# Fitting a nanobody around a loop tyrosine

How do you grip a tyrosine, part greasy ring and part polar hydroxyl, when it sits beside strands bearing both hydrophobic and positively charged side chains? That is the problem posed by this site on a carboxypeptidase regulatory-like domain-containing protein from a Bacteroidales bacterium.

Target: MKHLIFISFILLLGGLSFSCRKPNPPKAVIITLDTSYKPMANVNVTVYAQPNGSYVDPNDKVLNLKETTDASGQARFEFKNEAIFNVKAEFGNPVTRQATGMIILKEDEEITKTLILR

Starting nanobody: QVQLQESGGGLVQAGGSLRLSCAASGNTSSITYTGWYRQAPGKEREFVAGITSRTTNYADSVKGRFTISRDNAKNTVYLQMNSLKPEDTAVYYCAAFVESRDIWYWGQGTQVTVSS

Modelled complex:
Amino acid sequence: MKHLIFISFILLLGGLSFSCRKPNPPKAVIITLDTSYKPMANVNVTVYAQPNGSYVDPNDKVLNLKETTDASGQARFEFKNEAIFNVKAEFGNPVTRQATGMIILKEDEEITKTLILR
Amino acid sequence: QVQLQESGGGLVQAGGSLRLSCAASGNTSSITYTGWYRQAPGKEREFVAGITSRTTNYADSVKGRFTISRDNAKNTVYLQMNSLKPEDTAVYYCAAFVESRDIWYWGQGTQVTVSS
């Protein structure tokens, strides 16, 4: 009985130690559509900081993340921190269609933002 | 709110056919776009087909084999899947987009399995 009680206490303490975790980083899925709601591939999506709003690294004056949408019109981003960012989507070279928006990022969340390029 | 219920999934041999249904309820007049998406194990969810009041659109991988249609009286969108291939095996999701709110509503999904 003494050995069983001792083992039980060790497992309980070990279980408590494993209950702590760090939050998952914020994620976003940007969906780009044309005006007929067809997914648009090869759209250049830029997520960037507002000049007066969100975090700005003193050594990197503007956060600027870029991805291109896939065949289903999706671009996926992962971020280090919670923030509010601008989003722009640009299609063509030169640019022939575009859209803008904003995203609000929270830890442990994946947000979806849809942009309809006009 | 919008609720979506898929039906019609199942097991079928390659070359066979299935018809999926997506019944919409709630504030269905706010829906601007209804589509079918699919997700195979280990893959990202991908676009299959979509329909508005004026247009239909298809992924290149399903053009000529799949047909999307709508019955407005029943608030139901259909996906007719012909000439099915093993690579069509996935969970199929119905999605409705309400542009005025920038919100997607999703069904729970229906499994389609195509055996060799």
């Amino acid at each position: 009985m003494k050995h069983l009680i001792f083992i039980s206490f060790i497992l309980l303490l070990g279980g408590l130690s494993f209950s702590c975790r760090k939050p998952n980083p914020p994620k976003a899925v940007i969906i780009t559509l044309d005006t007929s709601y067809k997914p648009m591939a090869n759209v250049n999506v830029t997520v960037y900081a507002q000049p007066n709003g969100s975090y700005v690294d003193p050594n990197d004056k503007v956060l600027n993340l870029k991805e291109t949408t896939d065949a289903s019109g999706q671009a996926r981003f992962e971020f280090k921190n919670e923030a509010i960012f601008n989003v722009k989507a640009e299609f063509g070279n030169p640019v022939t269609r575009q859209a803008t928006g904003m995203i609000i990022l929270k830890e442990d969340e994946e947000i979806t933002k849809t942009l309809i390029l006009r | 709110q919008v609720q979506l219920q898929e039906s019609g999934g199942g097991l079928v041999q390659a070359g066979g056919s299935l018809r999926l249904s997506c019944a919409a309820s709630g504030n269905t007049s706010s829906i601007t776009y209804t589509g079918w998406y699919r997700q195979a194990p280990g893959k990202e969810r991908e676009f299959v087909a979509g329909i508005t009041s004026r247009t239909t659109n298809y992924a290149d991988s399903v053009k000529g084999r799949f047909t999307i249609s709508r019955d407005n009286a029943k608030n139901t969108v259909y996906l007719q899947m012909n000439s099915l291939k093993p690579e069509d095996t996935a969970v199929y999701y119905c999605a409705a987009f309400v542009e005025s709110r920038d919100i997607w509503y999703w069904g729970q999904g229906t499994q389609v399995t195509v055996s060799s």

All structures and outcomes here are computed from models of the interface, not measured. Numbering is sequential along each chain, and residues are the nanobody's unless marked as the target's. Each mutant is compared with its parent, the best design so far.

## The ring around target Y37

Three binding loops meet at target Y37: CDR1 supplies T32 and Y33, CDR2 supplies T52, and CDR3 supplies F97 and E99.

Problem: What comes of T to E at position 55, F to P at position 97 and E to I at position 99?

Solution: The mutant is predicted to impair binding. In the parent, CDR2's T55 grazes target S36, F97 rests on target Y37 and T114, and E99 forms a salt bridge with target R118. Losing the ring and that charge pair may matter, but no reliable pose emerges to show it.

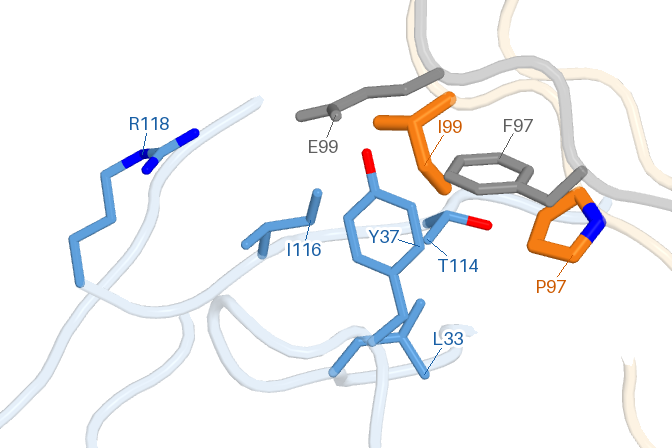
Replacements P97 and I99 near target Y37, T114 and R118, with old side chains gray, new ones orange and target residues blue. Throughout, dashed lines are the polar contacts of just the one model drawn; the text counts only contacts that most of the models share.

Problem: What about T to L at position 52 with F to S at position 97?

Solution: Expected affinity drops sharply. Both original residues touch target Y37, and a small serine probably cannot cover the surface that phenylalanine does.

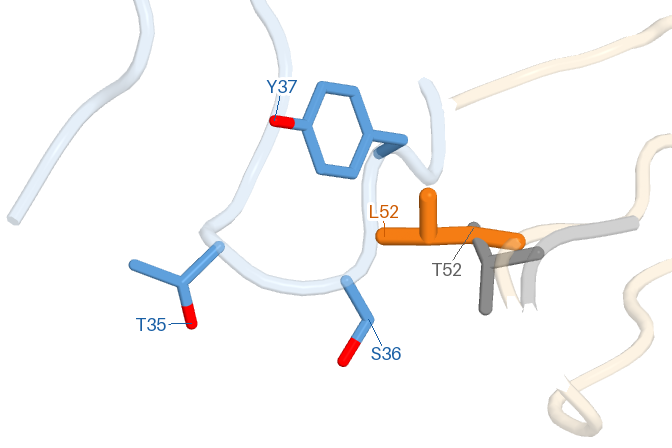
Replacement L52, overlaid on the parent's pose, near target S36 and Y37.

Problem: How does Y to V at position 33 fare with N to W at position 57?

Solution: The pair is expected to hurt. Valine shrinks a neighbor of target Y37, while tryptophan adds bulk where CDR2 meets target K38. Their new contacts are uncertain.

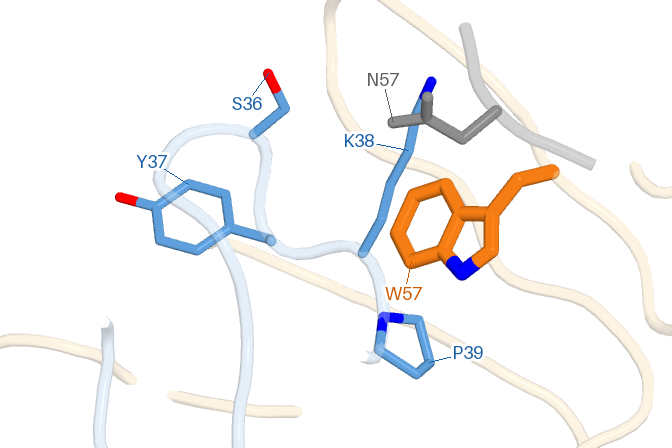
Replacement W57 beside target Y37, K38 and P39.

Problem: And Y to F at position 33 with E to I at position 99?

Solution: This is expected to reduce affinity. Phenylalanine keeps the ring, but isoleucine cannot reproduce E99's hydrogen bond to target Y37 or its salt bridge, a plausible cost.

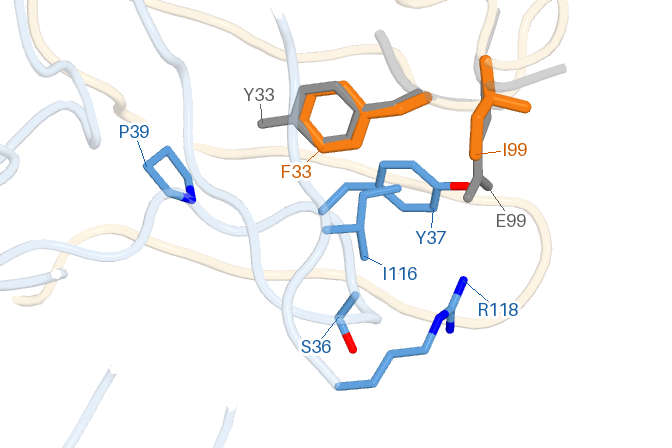
Replacements F33 and I99 near target Y37, I116 and R118.

Problem: What follows from T to Y at position 52, N to S at position 57 and E to Y at position 99?

Solution: Predicted binding suffers badly. Two large rings may crowd target Y37, and the charge facing target R118 disappears.

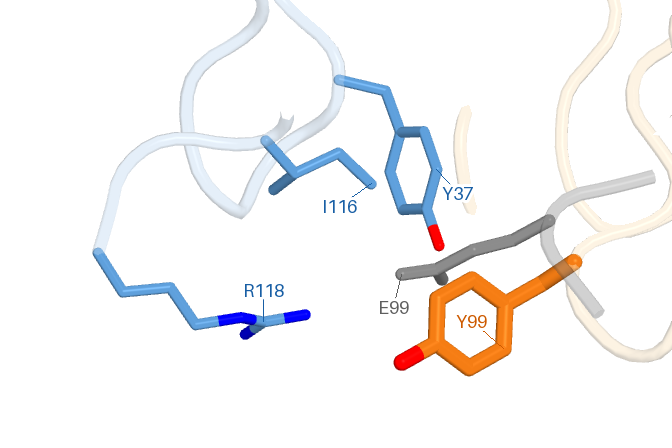
Replacement Y99, in the parent's pose, near target Y37, I116 and R118.

Problem: How does CDR2 take T to S at position 52, T to R at position 55 and N to Y at position 57?

Solution: These replacements are expected to hurt greatly. Serine removes a methyl group beside target Y37, and arginine might repel target K38, though the mutant cannot be placed with confidence.

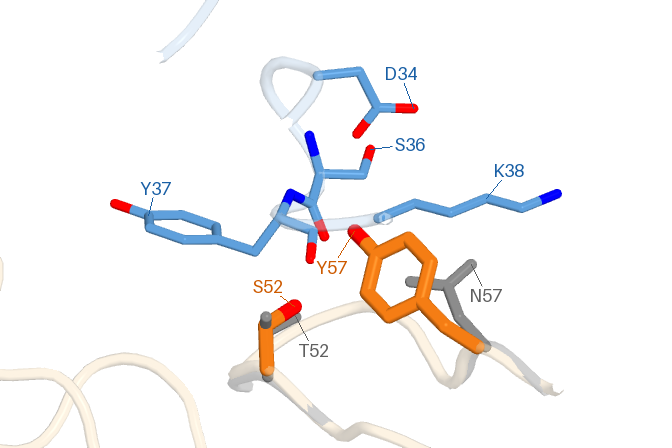
Replacements S52 and Y57, in the parent's pose, near target Y37 and K38.

Problem: What happens with Y to D at position 33 and E to S at position 99?

Solution: A large loss of affinity is predicted. Both positions originally lean on target Y37, and short polar side chains probably leave it less covered.

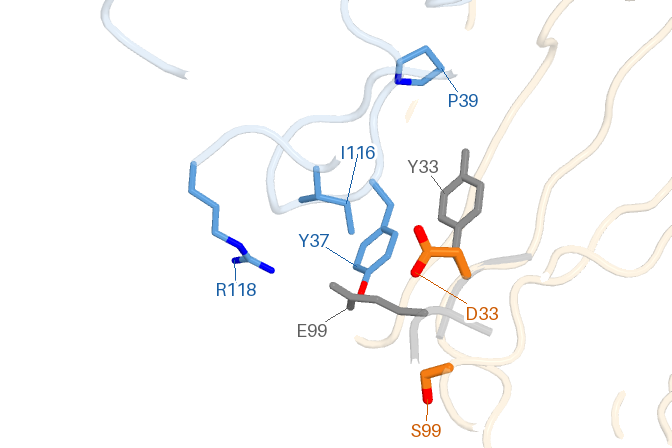
Replacements D33 and S99, overlaid on the parent's pose, near target Y37 and R118.

Problem: What about Y to R at position 33 with N to V at position 57?

Solution: The mutant is predicted to impair binding severely. The old residues touch target Y37 and K38 respectively, and added positive charge may be unwelcome near that lysine.

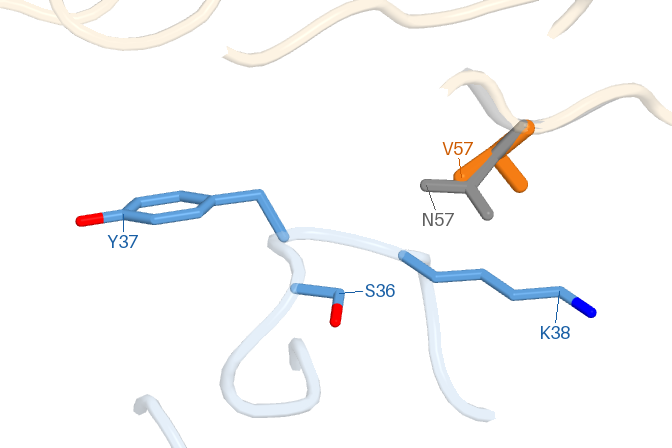
Replacement V57, in the parent's pose, beside target Y37 and K38.

## CDR1 and its neighbors

Problem: What do T to I at position 28 and T to N at position 32 do?

Solution: Together they are expected to enhance affinity, and both enter the new parent. N32 keeps threonine's contact with target Y37 and adds a hydrogen bond, perhaps because its amide reaches farther. F97 also gains contact with target L33. Position 28 has no lasting target contact before or after, but its contribution cannot be separated out.

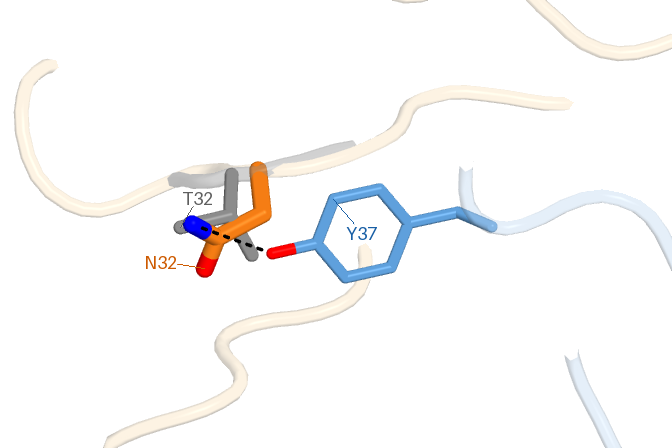
Replacement N32 beside target Y37.

## CDR2 at the loop, CDR3 at the strands

Problem: How does T to Y at position 52 combine with D to A at position 102?

Solution: Modelled binding is much weaker. CDR3's D102 forms a salt bridge with target K113 and hydrogen bonds to target T114, including its backbone. Alanine lacks the carboxylate, and tyrosine may crowd target Y37.

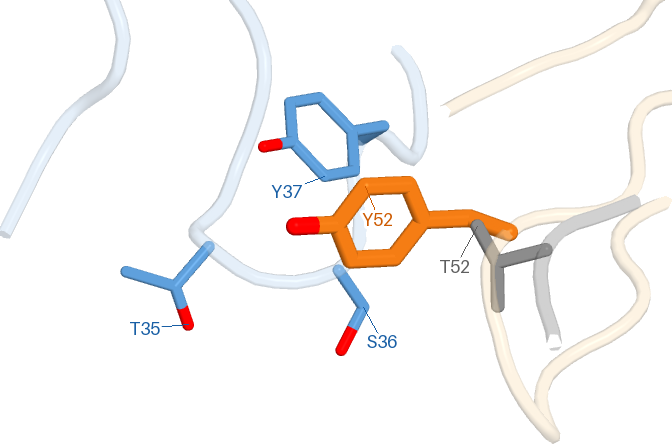
Replacement Y52, overlaid on the parent's pose, near target S36 and Y37.

Problem: What comes of N to F at position 57, V to I at position 98 and R to A at position 101?

Solution: The trio is expected to reduce affinity greatly. N57 touches target K38, while V98 and R101 in CDR3 make no consistent target contact. With no dependable new pose, the contacts do not explain the loss.

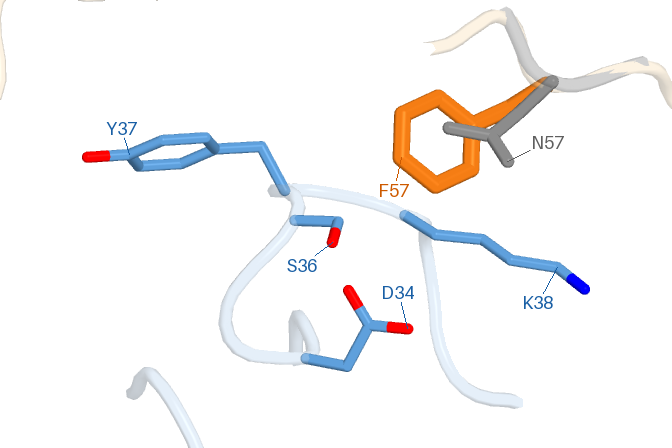
Replacement F57, in the parent's pose, near target Y37 and K38.

Problem: And T to H at position 52 with D to W at position 102?

Solution: This is expected to hurt badly. Histidine adds bulk beside target Y37, and tryptophan removes the charge paired with target K113. Either could be responsible.

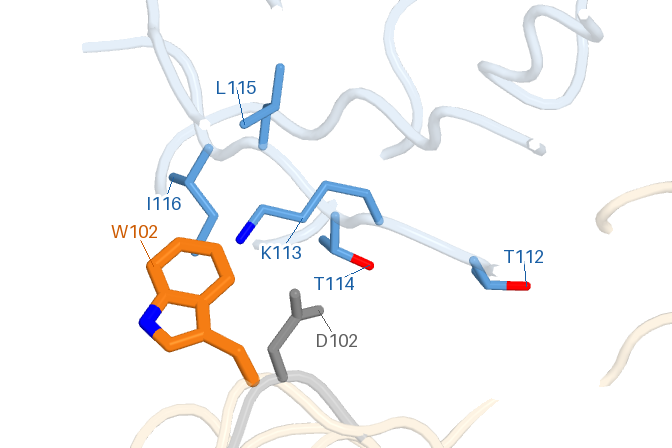
Replacement W102 near target K113, T114 and I116.

Problem: What follows from T to F at position 52, E to G at position 99 and D to T at position 102?

Solution: Predicted affinity falls steeply. The acidic partners of target R118 and K113 both vanish, which probably compounds any crowding at target Y37.

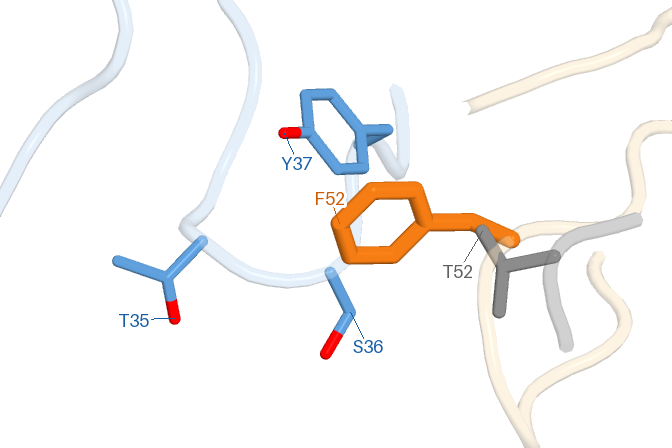
Replacement F52, overlaid on the parent's pose, near target S36 and Y37.

## The rim of the target loop

Problem: What happens with Y to L at position 33, N to F at position 57 and R to A at position 101?

Solution: The mutant is predicted to improve binding greatly and becomes the parent. L33 stays against target Y37, and position 101 still makes no stable contact. Where N57 touches only target K38, F57 spans target Y37, K38 and P39, plausibly burying more nonpolar surface.

Yet F57 and A101 also appear in the much poorer mutant carrying I98. Their effect may depend on L33, or I98 may mask it, so no single replacement earns the credit.

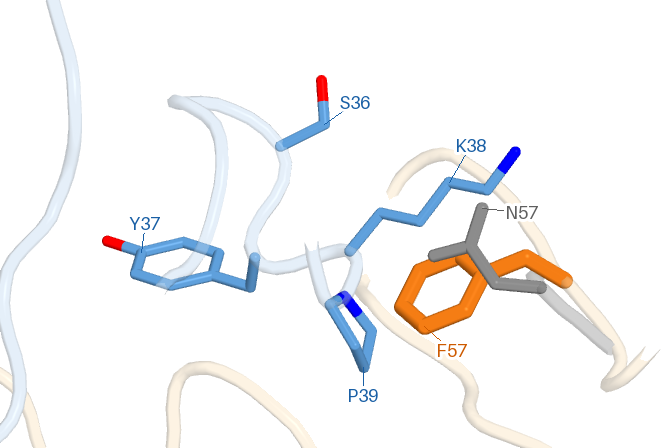
Replacement F57 beside target Y37, K38 and P39.

Problem: How does N to F at position 32 fare with F to Q at position 57?

Solution: The pair is expected to reduce affinity sharply. The nanobody adopts another pose, with F32 against target I84, I104 and K106. Q57 touches target Y55 and hydrogen bonds to the backbone of target D57 and E82. Giving up both the amide and the ring beside target Y37 may undermine the original fit.

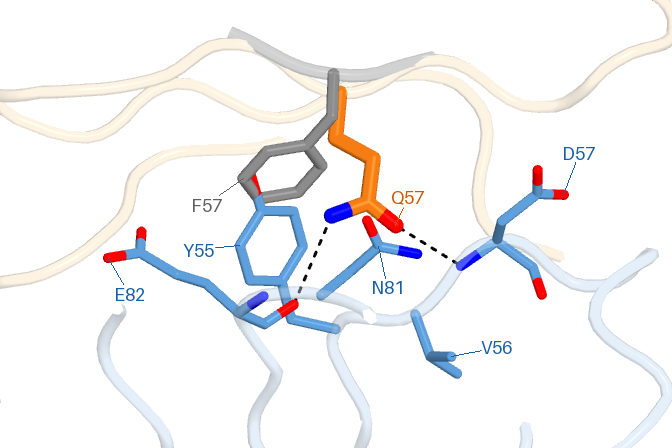
Replacement Q57 near target Y55, D57 and E82, with the parent overlaid on the new pose.

Problem: What about N to L at position 32, E to Y at position 99 and D to H at position 102?

Solution: Binding is predicted to be far weaker. Leucine's side chain cannot hydrogen bond to target Y37, and losing both CDR3 salt bridges probably adds to the cost.

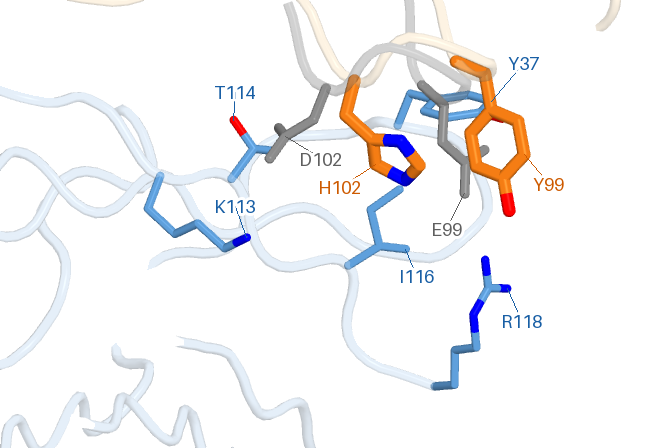
Replacements Y99 and H102, in the parent's pose, near target Y37, K113 and R118.

Problem: What do N to V at position 32 and T to I at position 52 do?

Solution: They are expected to hurt substantially. Two polar neighbors of target Y37 become branched hydrocarbons. The pose is uncertain, but a lost hydrogen bond or an awkward fit could explain the result.

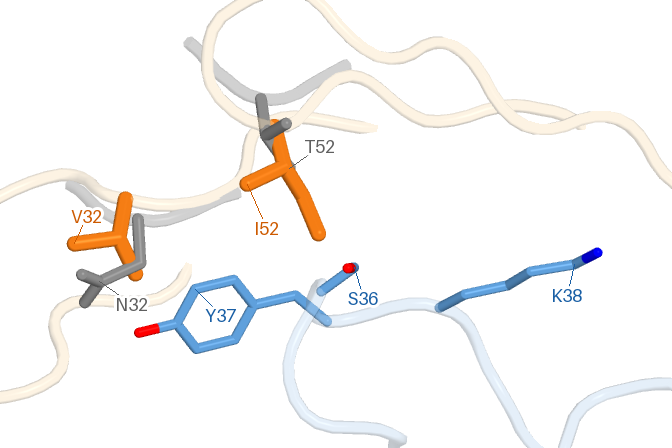
Replacements V32 and I52, overlaid on the parent's pose, near target Y37.

## The whole interface

The best design carries I28, N32, L33, F57 and A101. It is predicted to bind far better than the start, with moderate confidence in its modelled interface.

Final sequence: QVQLQESGGGLVQAGGSLRLSCAASGNISSINLTGWYRQAPGKEREFVAGITSRTTFYADSVKGRFTISRDNAKNTVYLQMNSLKPEDTAVYYCAAFVESADIWYWGQGTQVTVSS

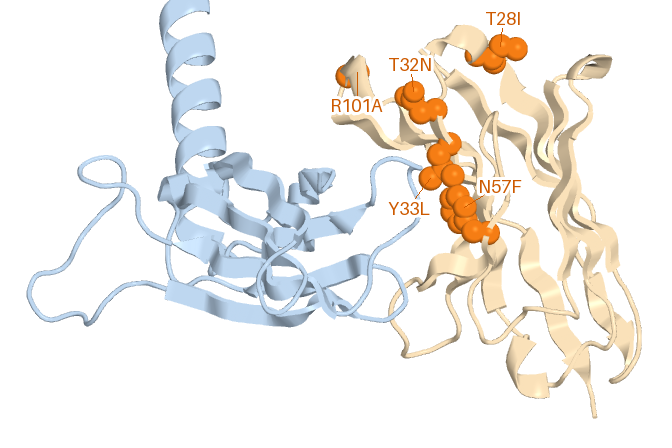
The final complex, with the target pale blue, the nanobody pale orange and side chains that differ from the start as orange spheres.

The predictions favor surrounding target Y37 with mixed chemistry: a hydrogen-bonding amide at position 32, leucine at 33, compact threonine at 52, and phenylalanines at 57 and 97. They also favor acids at 99 and 102, facing target R118 and K113. Framework residues E44, R45 and F47 and CDR3's W104 add contacts, though no mutant tests them.

Because replacements always come in groups, these preferences are inferences. The combinations to avoid, by prediction, are those that replace T52, strip the ring from 97, put a charge at 33 or remove either CDR3 acid.